# Reshaping a minibinder against DsbD

A tryptophan sits in a loop of DsbD, a thiol:disulfide interchange protein from Enterobacterales. Around its broad ring lie hydrophobic side chains, scattered charges and stretches of accessible backbone.

Target sequence: MQIILLGAALVSARPLQDWAFGDPVARQQSHLAFTRVANIAELDQALAQAKGKPVMLDLYADWCVACKEFEKYTFSSTEVQQALKETVLLQIDVTKNSAEDVALLKHLKVLGLPTILFFNAQGEEQPAQRVTGFMDAATFSAHLHDWQP

Starting minibinder, 92 residues: VSAAARRLRRRRILRLFREFVKDMEGDMDYYYRRMKDRDPEEFFEFKRDLEEMVRNFTESIEETDDDDDFEFLIRMMAMNMYSAFEFLKRKA

Structure prediction before any mutation:
């Protein structure tokens, strides 16, 4: 357990639990609206309901700094939002690393975040389209334009 | 598999994980100082998120009785710690 304790030591200074007031500020106005799904069964149901449209699945956690970077700088882009206007947007939150979260991640074969999965209009995943790691808005827009949903 | 065999396997996996993290730590002081100096608010948020990651993974690793889940959680933690350090390098 030395490594786990060492990770905790990196954050040894105990700040007051103050002021988690987000400032919603002069950032990009538009955000993508994701539908949350919690497990494999809900994902399968959402995919079945989305037939006829492509699907983008965002895997997210509160502790994932690059996931927040995606939201702040990439998903906020008008160009990205326009590219996704006919796409069903799903999000899974694995913050807790629960047994249910682990089962889902093992099912999807995902080890690290951010990871974004893409499904064609027939509900089949296109593994070659997966995005792993942060992409800025220009790079992600190009990725979406190359996508054959 | 016996409880003793499980304990030995978990010790071996944790030893390998500690070596992985130690190898990554070598450069991290430089990037921590740079990020803290350049953007203290972003550094505080990064530190908070890293704390939450370590807490959530540690709790799940310690609570699972499933050996496959234990190994998967360790691999996840390693991958996501690596990703956090790459973020730090980009932002520092």
């Amino acid at each position: 357990m030395q490594i786990i304790l060492l990770g905790a030591a990196l954050v040894s200074a105990r700040p007051l639990q103050d002021w988690a007031f987000g400032d919603p500020v002069a950032r990009q106005q538009s955000h993508l609206a994701f539908t949350r799904v919690a497990n494999i069964a809900e994902l399968d149901q959402a995919l079945a309901q989305a037939k006829g449209k492509p699907v983008m699945l965002d895997l997210y956690a509160d502790w994932c700094v690059a996931c927040k970077e995606f939201e702040k700088y990439t998903f906020s882009s008008t160009e990205v939002q326009q590219a996704l206007k006919e796409t069903v947007l799903l999000q899974i939150d694995v913050t807790k690393n629960s047994a249910e979260d682990v089962a889902l991640l093992k099912h999807l074969k995902v080890l690290g975040l951010p990871t974004i999965l893409f499904f064609n209009a027939q509900g089949e995943e296109q593994p070659a389209q997966r995005v792993t790691g942060f992409m800025d808005a220009a790079t992600f827009s190009a990725h979406l334009h190359d996508w054959q949903p | 598999v016996s409880a003793a065999a499980r304990r030995l396997r978990r010790r071996r996996i944790l030893r390998l994980f500690r070596e992985f993290v130690k190898d990554m730590e070598g450069d991290m002081d430089y990037y921590y100082r740079r990020m803290k100096d350049r953007d203290p608010e972003e550094f505080f948020e990064f530190k908070r998120d890293l704390e939450e990651m370590v807490r959530n993974f540690t709790e799940s690793i310690e609570e699972t009785d499933d050996d496959d889940d234990f190994e998967f959680l360790i691999r996840m933690m390693a991958m996501n710690m690596y990703s956090a350090f790459e973020f730090l390098k980009r932002k520092a």

Nothing here has been tested at the bench: structures and binding effects alike are computed predictions.

Each mutant is compared with the parent sequence, the best design so far, and its replacements carry forward only if it is superior. Replaced residues belong to the binder, which docks through helices 2 and 3; the partners they touch belong to the target.

## Asp49Phe, Leu50Met, Glu62Trp, Asn80Phe

In helix 2, Asp49 forms a salt bridge with Lys68, while Asn80 in helix 3 hydrogen-bonds to the backbone of Leu111 and Leu113. Can aromatic rings stand in? The mutant is far inferior by the score and has no reliable docking position. Phenylalanine can make neither polar interaction, which may explain the loss.

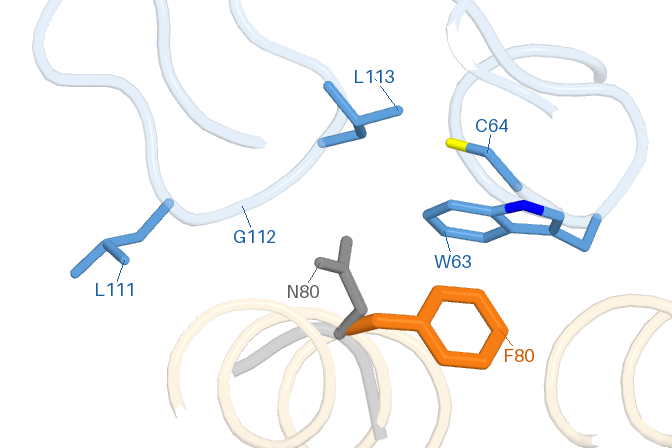
Asn80Phe overlaid on the parent's pose near target Trp63, Leu111 and Leu113, with the old side chain gray, the new orange and target residues blue. These views use one predicted model apiece and draw its polar contacts as dashes; the description keeps to bonds found in a majority of the models.

## Leu14Thr, Arg75Phe, Asn80His, Phe87Leu

Arg75 rests on Leu111, and Phe87 on Val65 and Glu69. What if they change along with Asn80? This set is expected to hurt. Positions 75 and 87 keep their partners, but His80 holds only the Leu113 backbone bond, perhaps fitting the loop less well.

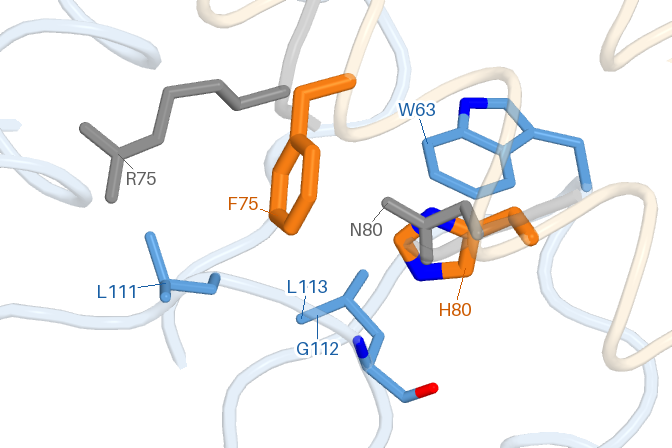
Asn80His and Arg75Phe beside target Trp63, Leu111 and Leu113.

## Asp49Asn, Glu51Lys, Phe57Ile, Arg90Lys

Asp49 and Phe57 both lie against Trp63, and Arg90 pairs with Glu69. Will related side chains do? By the score, the result is far inferior. The binder shifts, both replaced salt bridges vanish and Ile57 leaves Trp63; any of these could contribute.

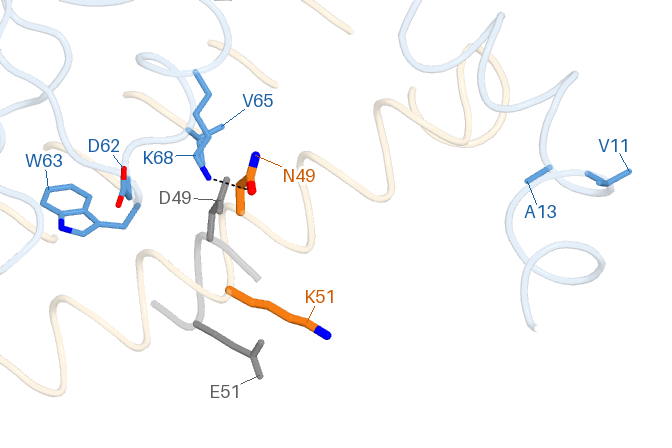
Asp49Asn and Glu51Lys with target Trp63, Val65 and Lys68.

## Phe17Tyr, Phe46Asp, Glu52Leu, Asn80Ser

Phe46 touches Val65, Glu52 sits near the like-charged Asp62, and Asn80 grips the loop backbone. How does replacing them play out? The score hardly moves. Leu52 removes the repulsion while Ser80 gives up the backbone bonds, so gains and losses may cancel.

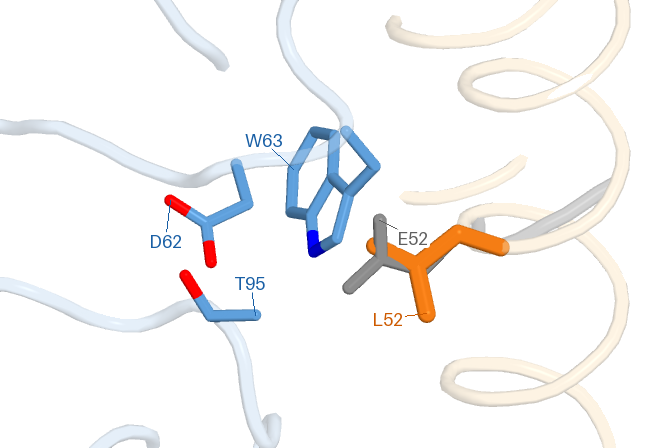
Glu52Leu next to target Asp62 and Trp63.

## Phe17Gln, Glu19Tyr, Asn56Gln, Phe57Leu

Phe57 spans Trp63 and Asn97, which Asn56 only brushes. What happens when both change, along with two helix 1 residues outside the interface? The combination is expected to hurt badly. Gln56 and Leu57 touch Trp63, but the binder shifts and position 57 loses Asn97. A flat ring may bridge those partners better than a branched chain.

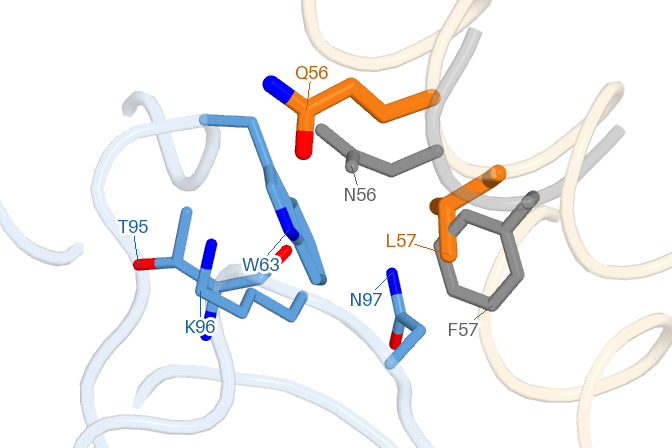
Asn56Gln and Phe57Leu near target Trp63 and Asn97.

## Lys47Arg, Arg48Gln, Thr58Ser, Lys91Arg

Lys47 meets Val11, Thr58 meets Ile4, and Lys91 pairs with Glu69. Do these contacts matter? The mutant scores about level with the parent sequence. All three disappear, so they seem dispensable, or are offset by new ones such as Arg91's hydrogen bond to target Tyr73.

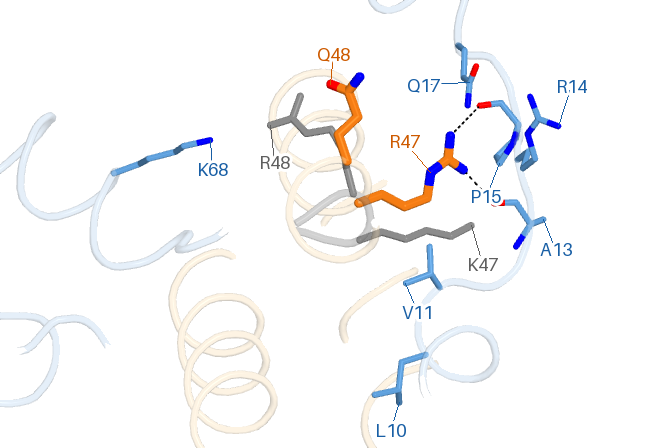
Lys47Arg and Arg48Gln with target Val11, Arg14 and Lys68.

## Phe44Ile, Phe72Tyr, Met76His, Phe87Trp

Phe72 and Met76 cover Leu105 and Leu111, and Phe87 lies against Glu69. What does adding hydrogen-bonding groups do? Little change is expected. Tyr72, His76 and Trp87 each gain a bond, but binder Asn80 loses one. New bonds may merely repay the cost of shedding water.

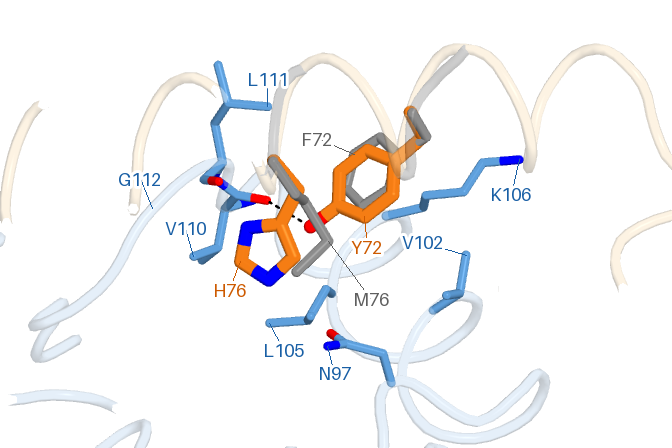
Phe72Tyr and Met76His against target Leu105, Val110 and Leu111.

## Asn56Ser, Ala84Val, Phe87Ile, Arg90Lys

Asn56 skims the loop around Thr95, while Phe87 and Arg90 engage Glu69. Are smaller side chains a match? The score is essentially unchanged. Ser56 bonds to Asn97 and the Thr95 backbone, possibly balancing the Glu69 contacts lost at 87 and 90.

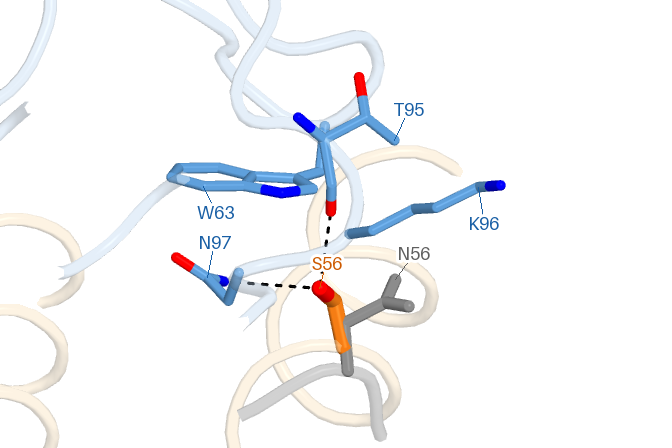
Asn56Ser beside target Thr95, Lys96 and Asn97.

## Phe17Leu, Met53Leu, Thr58Ile, Arg90Lys

Met53 leans on Trp63, Thr58 on Ile4, and Arg90 pairs with Glu69. How particular are these positions? The replacements are expected neither to help nor to hurt. Although the binder shifts, Leu53 still meets Trp63, suggesting that another hydrophobic chain can serve.

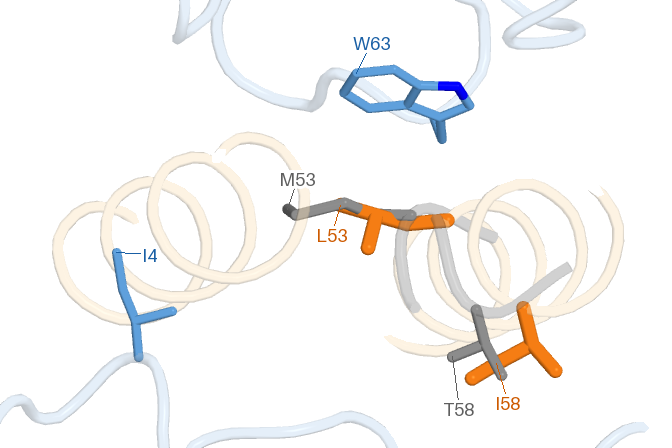
Met53Leu and Thr58Ile with target Ile4 and Trp63.

## Phe17Leu, Arg18Lys, Arg48Glu, Met53Leu

Of these four, only Met53 has a firm partner, Trp63. Does reversing the charge at 48 register? The mutant roughly ties with the parent sequence. Leu53 keeps the tryptophan contact and Glu48 has no lasting partner, which probably explains the indifference.

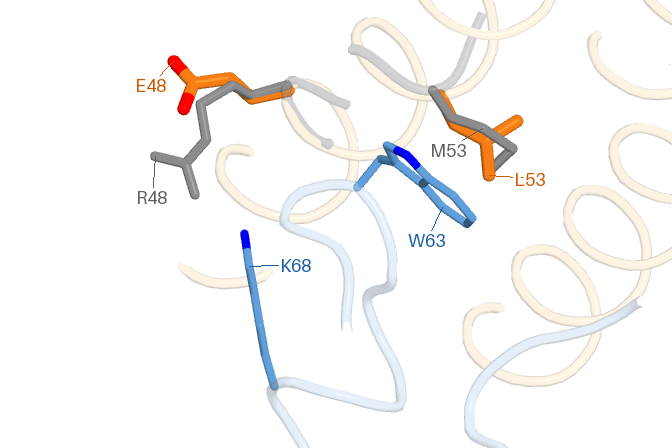
Met53Leu and Arg48Glu near target Trp63 and Lys68.

## Gly26Arg, Glu52Lys, Met76Ala, Phe87Tyr

Glu52 faces Asp62, Met76 covers Leu105 and Leu111, and Phe87 touches Val65 and Glu69. What comes of a set that flips this charge? It is superior by the score and becomes the parent sequence. Lys52 turns repulsion into a salt bridge with Asp62, a plausible contributor, though no replacement is tested alone. Tyr87 keeps both partners, Ala76 nearly loses contact, and Arg26 has none.

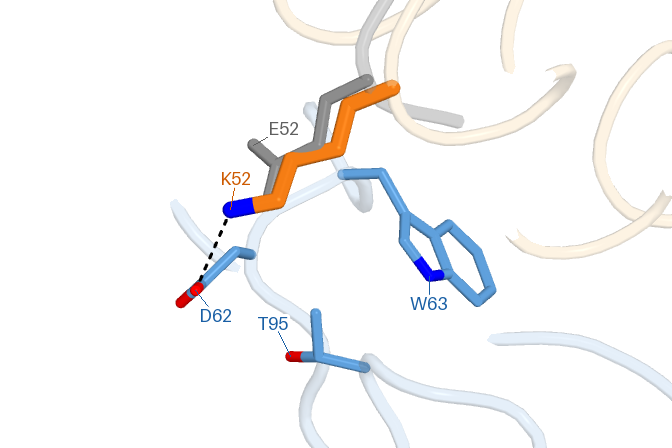
Glu52Lys beside target Asp62 and Trp63.

## Glu25Gln, Lys47Phe, Leu50Ala, Arg75Lys

Here only Arg75 has a steady partner, Leu111. Are the others free to vary? Together, the replacements are expected to hurt. Lys75 keeps its contact, but the binder shifts and its Asn56 loses a backbone bond to Thr95 present in the new parent sequence. The contacts do not reveal why.

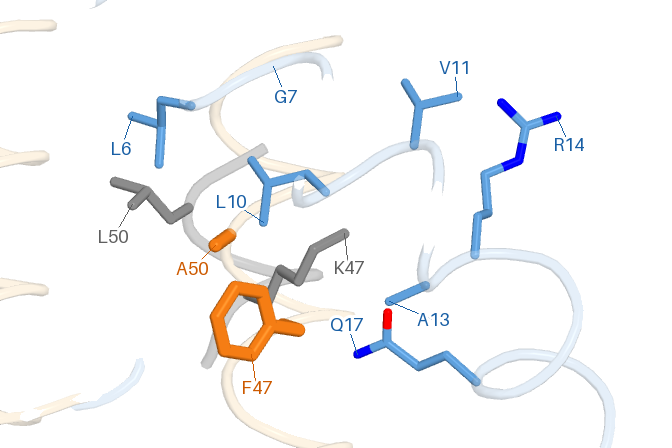
Lys47Phe and Leu50Ala near target Leu10 and Val11.

## Lys52Arg, Asp69Tyr, Leu73Phe, Arg75Asp

Lys52 pairs with Asp62 and Asp69 with Lys106; Leu73 touches Asn97 and Val102, and Arg75 touches Leu111. How does the site take new bulk and charge? This mutant is far inferior by the score. Both rings find contacts, but both salt bridges go, as do binder Ser60's backbone bonds. The rings may push the binder out of register.

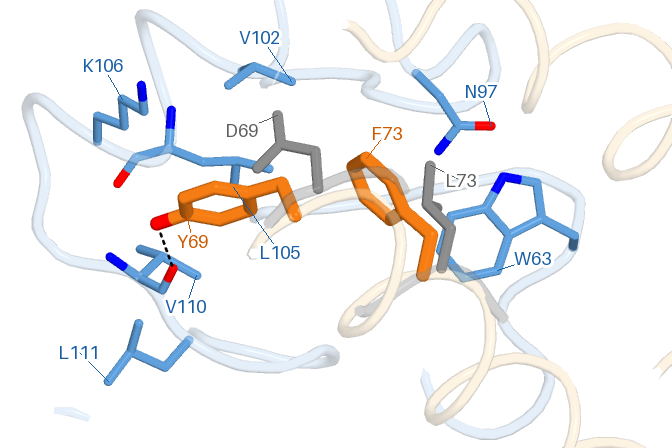
Asp69Tyr and Leu73Phe near target Asn97, Val102 and Lys106, with the old binder overlaid on the new pose.

## Lys47Met, Ser60Tyr, Phe72Ile, Asn80Phe

Ser60 bonds to the backbone of Lys96 and Asn97, Asn80 to that of Leu113, and Phe72 covers Leu105. Is there room for rings at 60 and 80? The set is expected to hurt severely, and no dependable pose emerges. Bulk probably obstructs the close approach that backbone bonding needs.

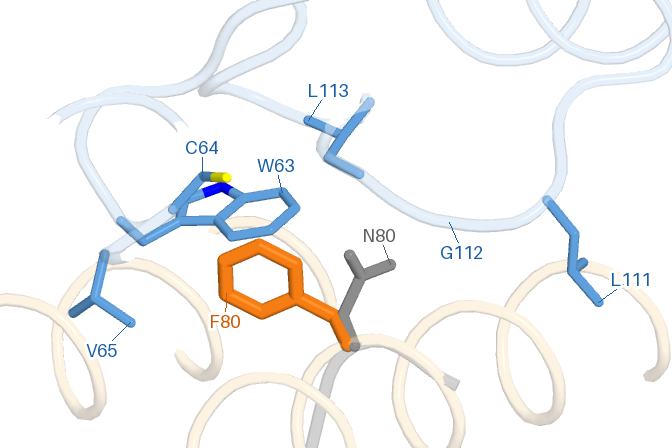
Asn80Phe overlaid on the parent's pose beside target Trp63, Gly112 and Leu113.

## Phe46His, Glu51Asp, Asn56Ser, Ser83Asn

Phe46 touches Val65, Asn56 bonds to the Thr95 backbone, and Ser83 in helix 3 just grazes Leu113. What do these polar replacements bring? They are expected to help, and all four join the parent sequence. Ser56 adds a bond to Asn97, Asn83 bonds to the Leu113 backbone, and binder Tyr87 gains a bond to Glu69. The benefit may be shared, since Ser56 earlier appeared in a neutral mutant.

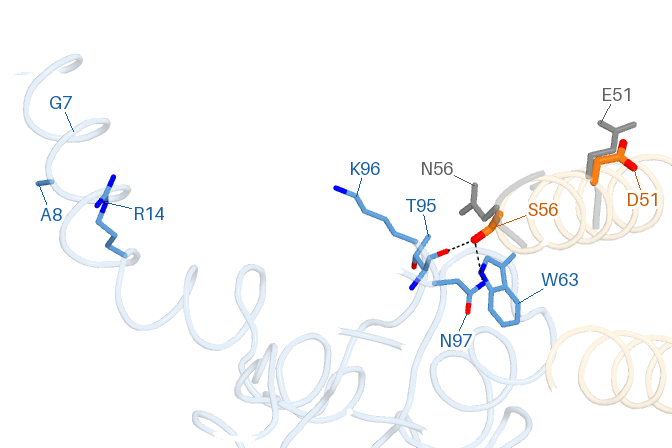
Asn56Ser and Glu51Asp with target Trp63, Thr95 and Asn97.

## Ser56Gln, Ser60Ile, Tyr87Thr, Arg90Tyr

The two serines bond to the loop around Asn97, Tyr87 bonds to Glu69, and Arg90 brushes Phe134. Can packing substitute for those bonds? The mutant is inferior by the score. All four new side chains touch the target, but none hydrogen-bonds to it, a likely cause.

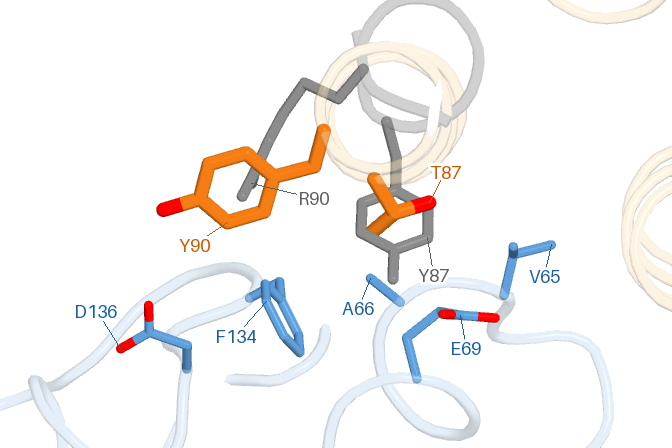
Tyr87Thr and Arg90Tyr near target Ala66, Glu69 and Phe134.

## Ser56Phe, Phe72Leu, Asn80Asp, Tyr87His

Phe72 spans Val102, Leu105, Lys106 and Leu111, and the other three all form hydrogen bonds. How does this reshuffle fare? It comes out far inferior by the score. Leu72 retains only Lys106, Phe56 loses both serine bonds, and Asp80 loses the Leu111 bond. Thinner hydrophobic cover and an acid unable to donate a hydrogen bond may both count.

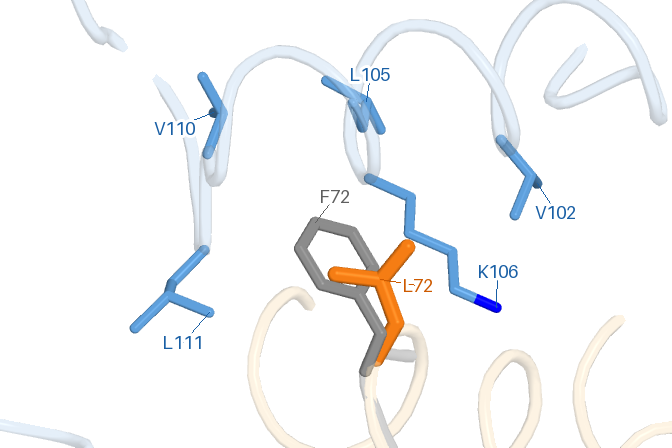
Phe72Leu against target Val102, Leu105, Lys106 and Leu111, with the old binder overlaid on the new pose.

## Lys52Arg, Met53Gln, Asp69Lys, Leu73Phe

Lys52 now lies near Lys68, Met53 touches Trp63, Asp69 pairs with Lys106, and Leu73 meets Val102. What follows from changing all four? They are expected to hurt greatly, and no trustworthy complex is predicted. Lys69 may repel target Lys106, and Phe73 may crowd the interface.

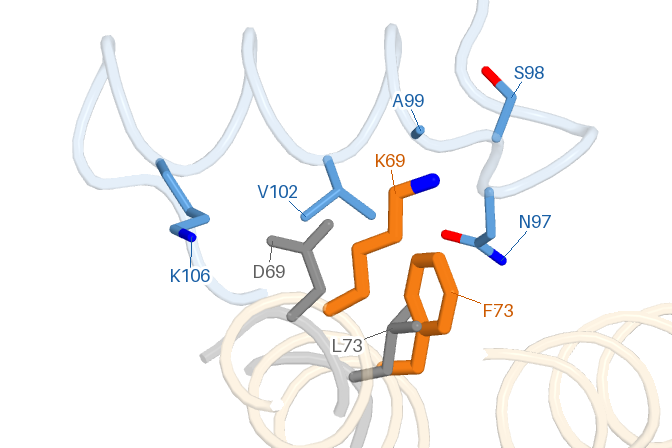
Asp69Lys and Leu73Phe overlaid on the parent's pose near target Asn97, Val102 and Lys106.

## What DsbD wants from a binder

The best design, superior to the start by the score, carries Gly26Arg, Phe46His, Glu51Asp, Glu52Lys, Asn56Ser, Met76Ala, Ser83Asn and Phe87Tyr.

Final sequence: VSAAARRLRRRRILRLFREFVKDMERDMDYYYRRMKDRDPEEFFEHKRDLDKMVRSFTESIEETDDDDDFEFLIRAMAMNMYNAFEYLKRKA

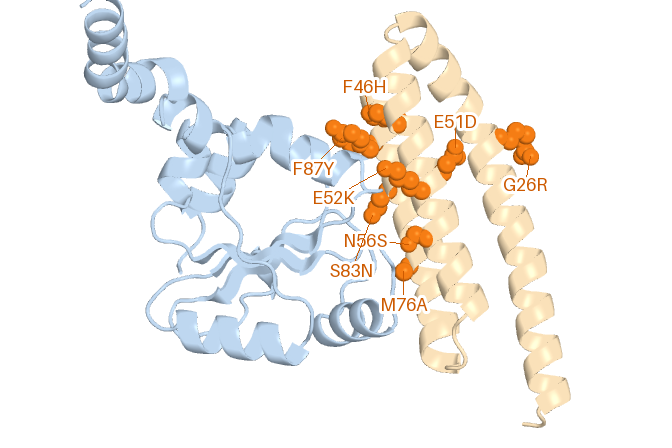
The final complex, with the target pale blue, the binder pale orange and side chains that differ from the start as orange spheres.

Because replacements come in groups, each position's role is an inference. The predictions favor compact polar side chains that bond to the target's loop backbone: binder Ser56 and Ser60 along Thr95 to Asn97, and Asn80 and Asn83 along Leu111 to Leu113.

They also favor hydrophobic cover, with binder Phe57 and methionine or leucine at 53 on target Trp63, and an aromatic ring at 72 over Leu105 and Leu111. Binder Tyr87 combines packing with a bond to Glu69, while Asp49 and Asp69 answer target Lys68 and Lys106. A nonacidic residue at 52 avoids repelling target Asp62, though Lys52's salt bridge is absent from the final design.

The predictions disfavor sets with rings or an acid at 80, bulky residues at 56 or 60, branched chains at 57, loss of the acid at 49, or loss of the acid at 69 together with phenylalanine at 73.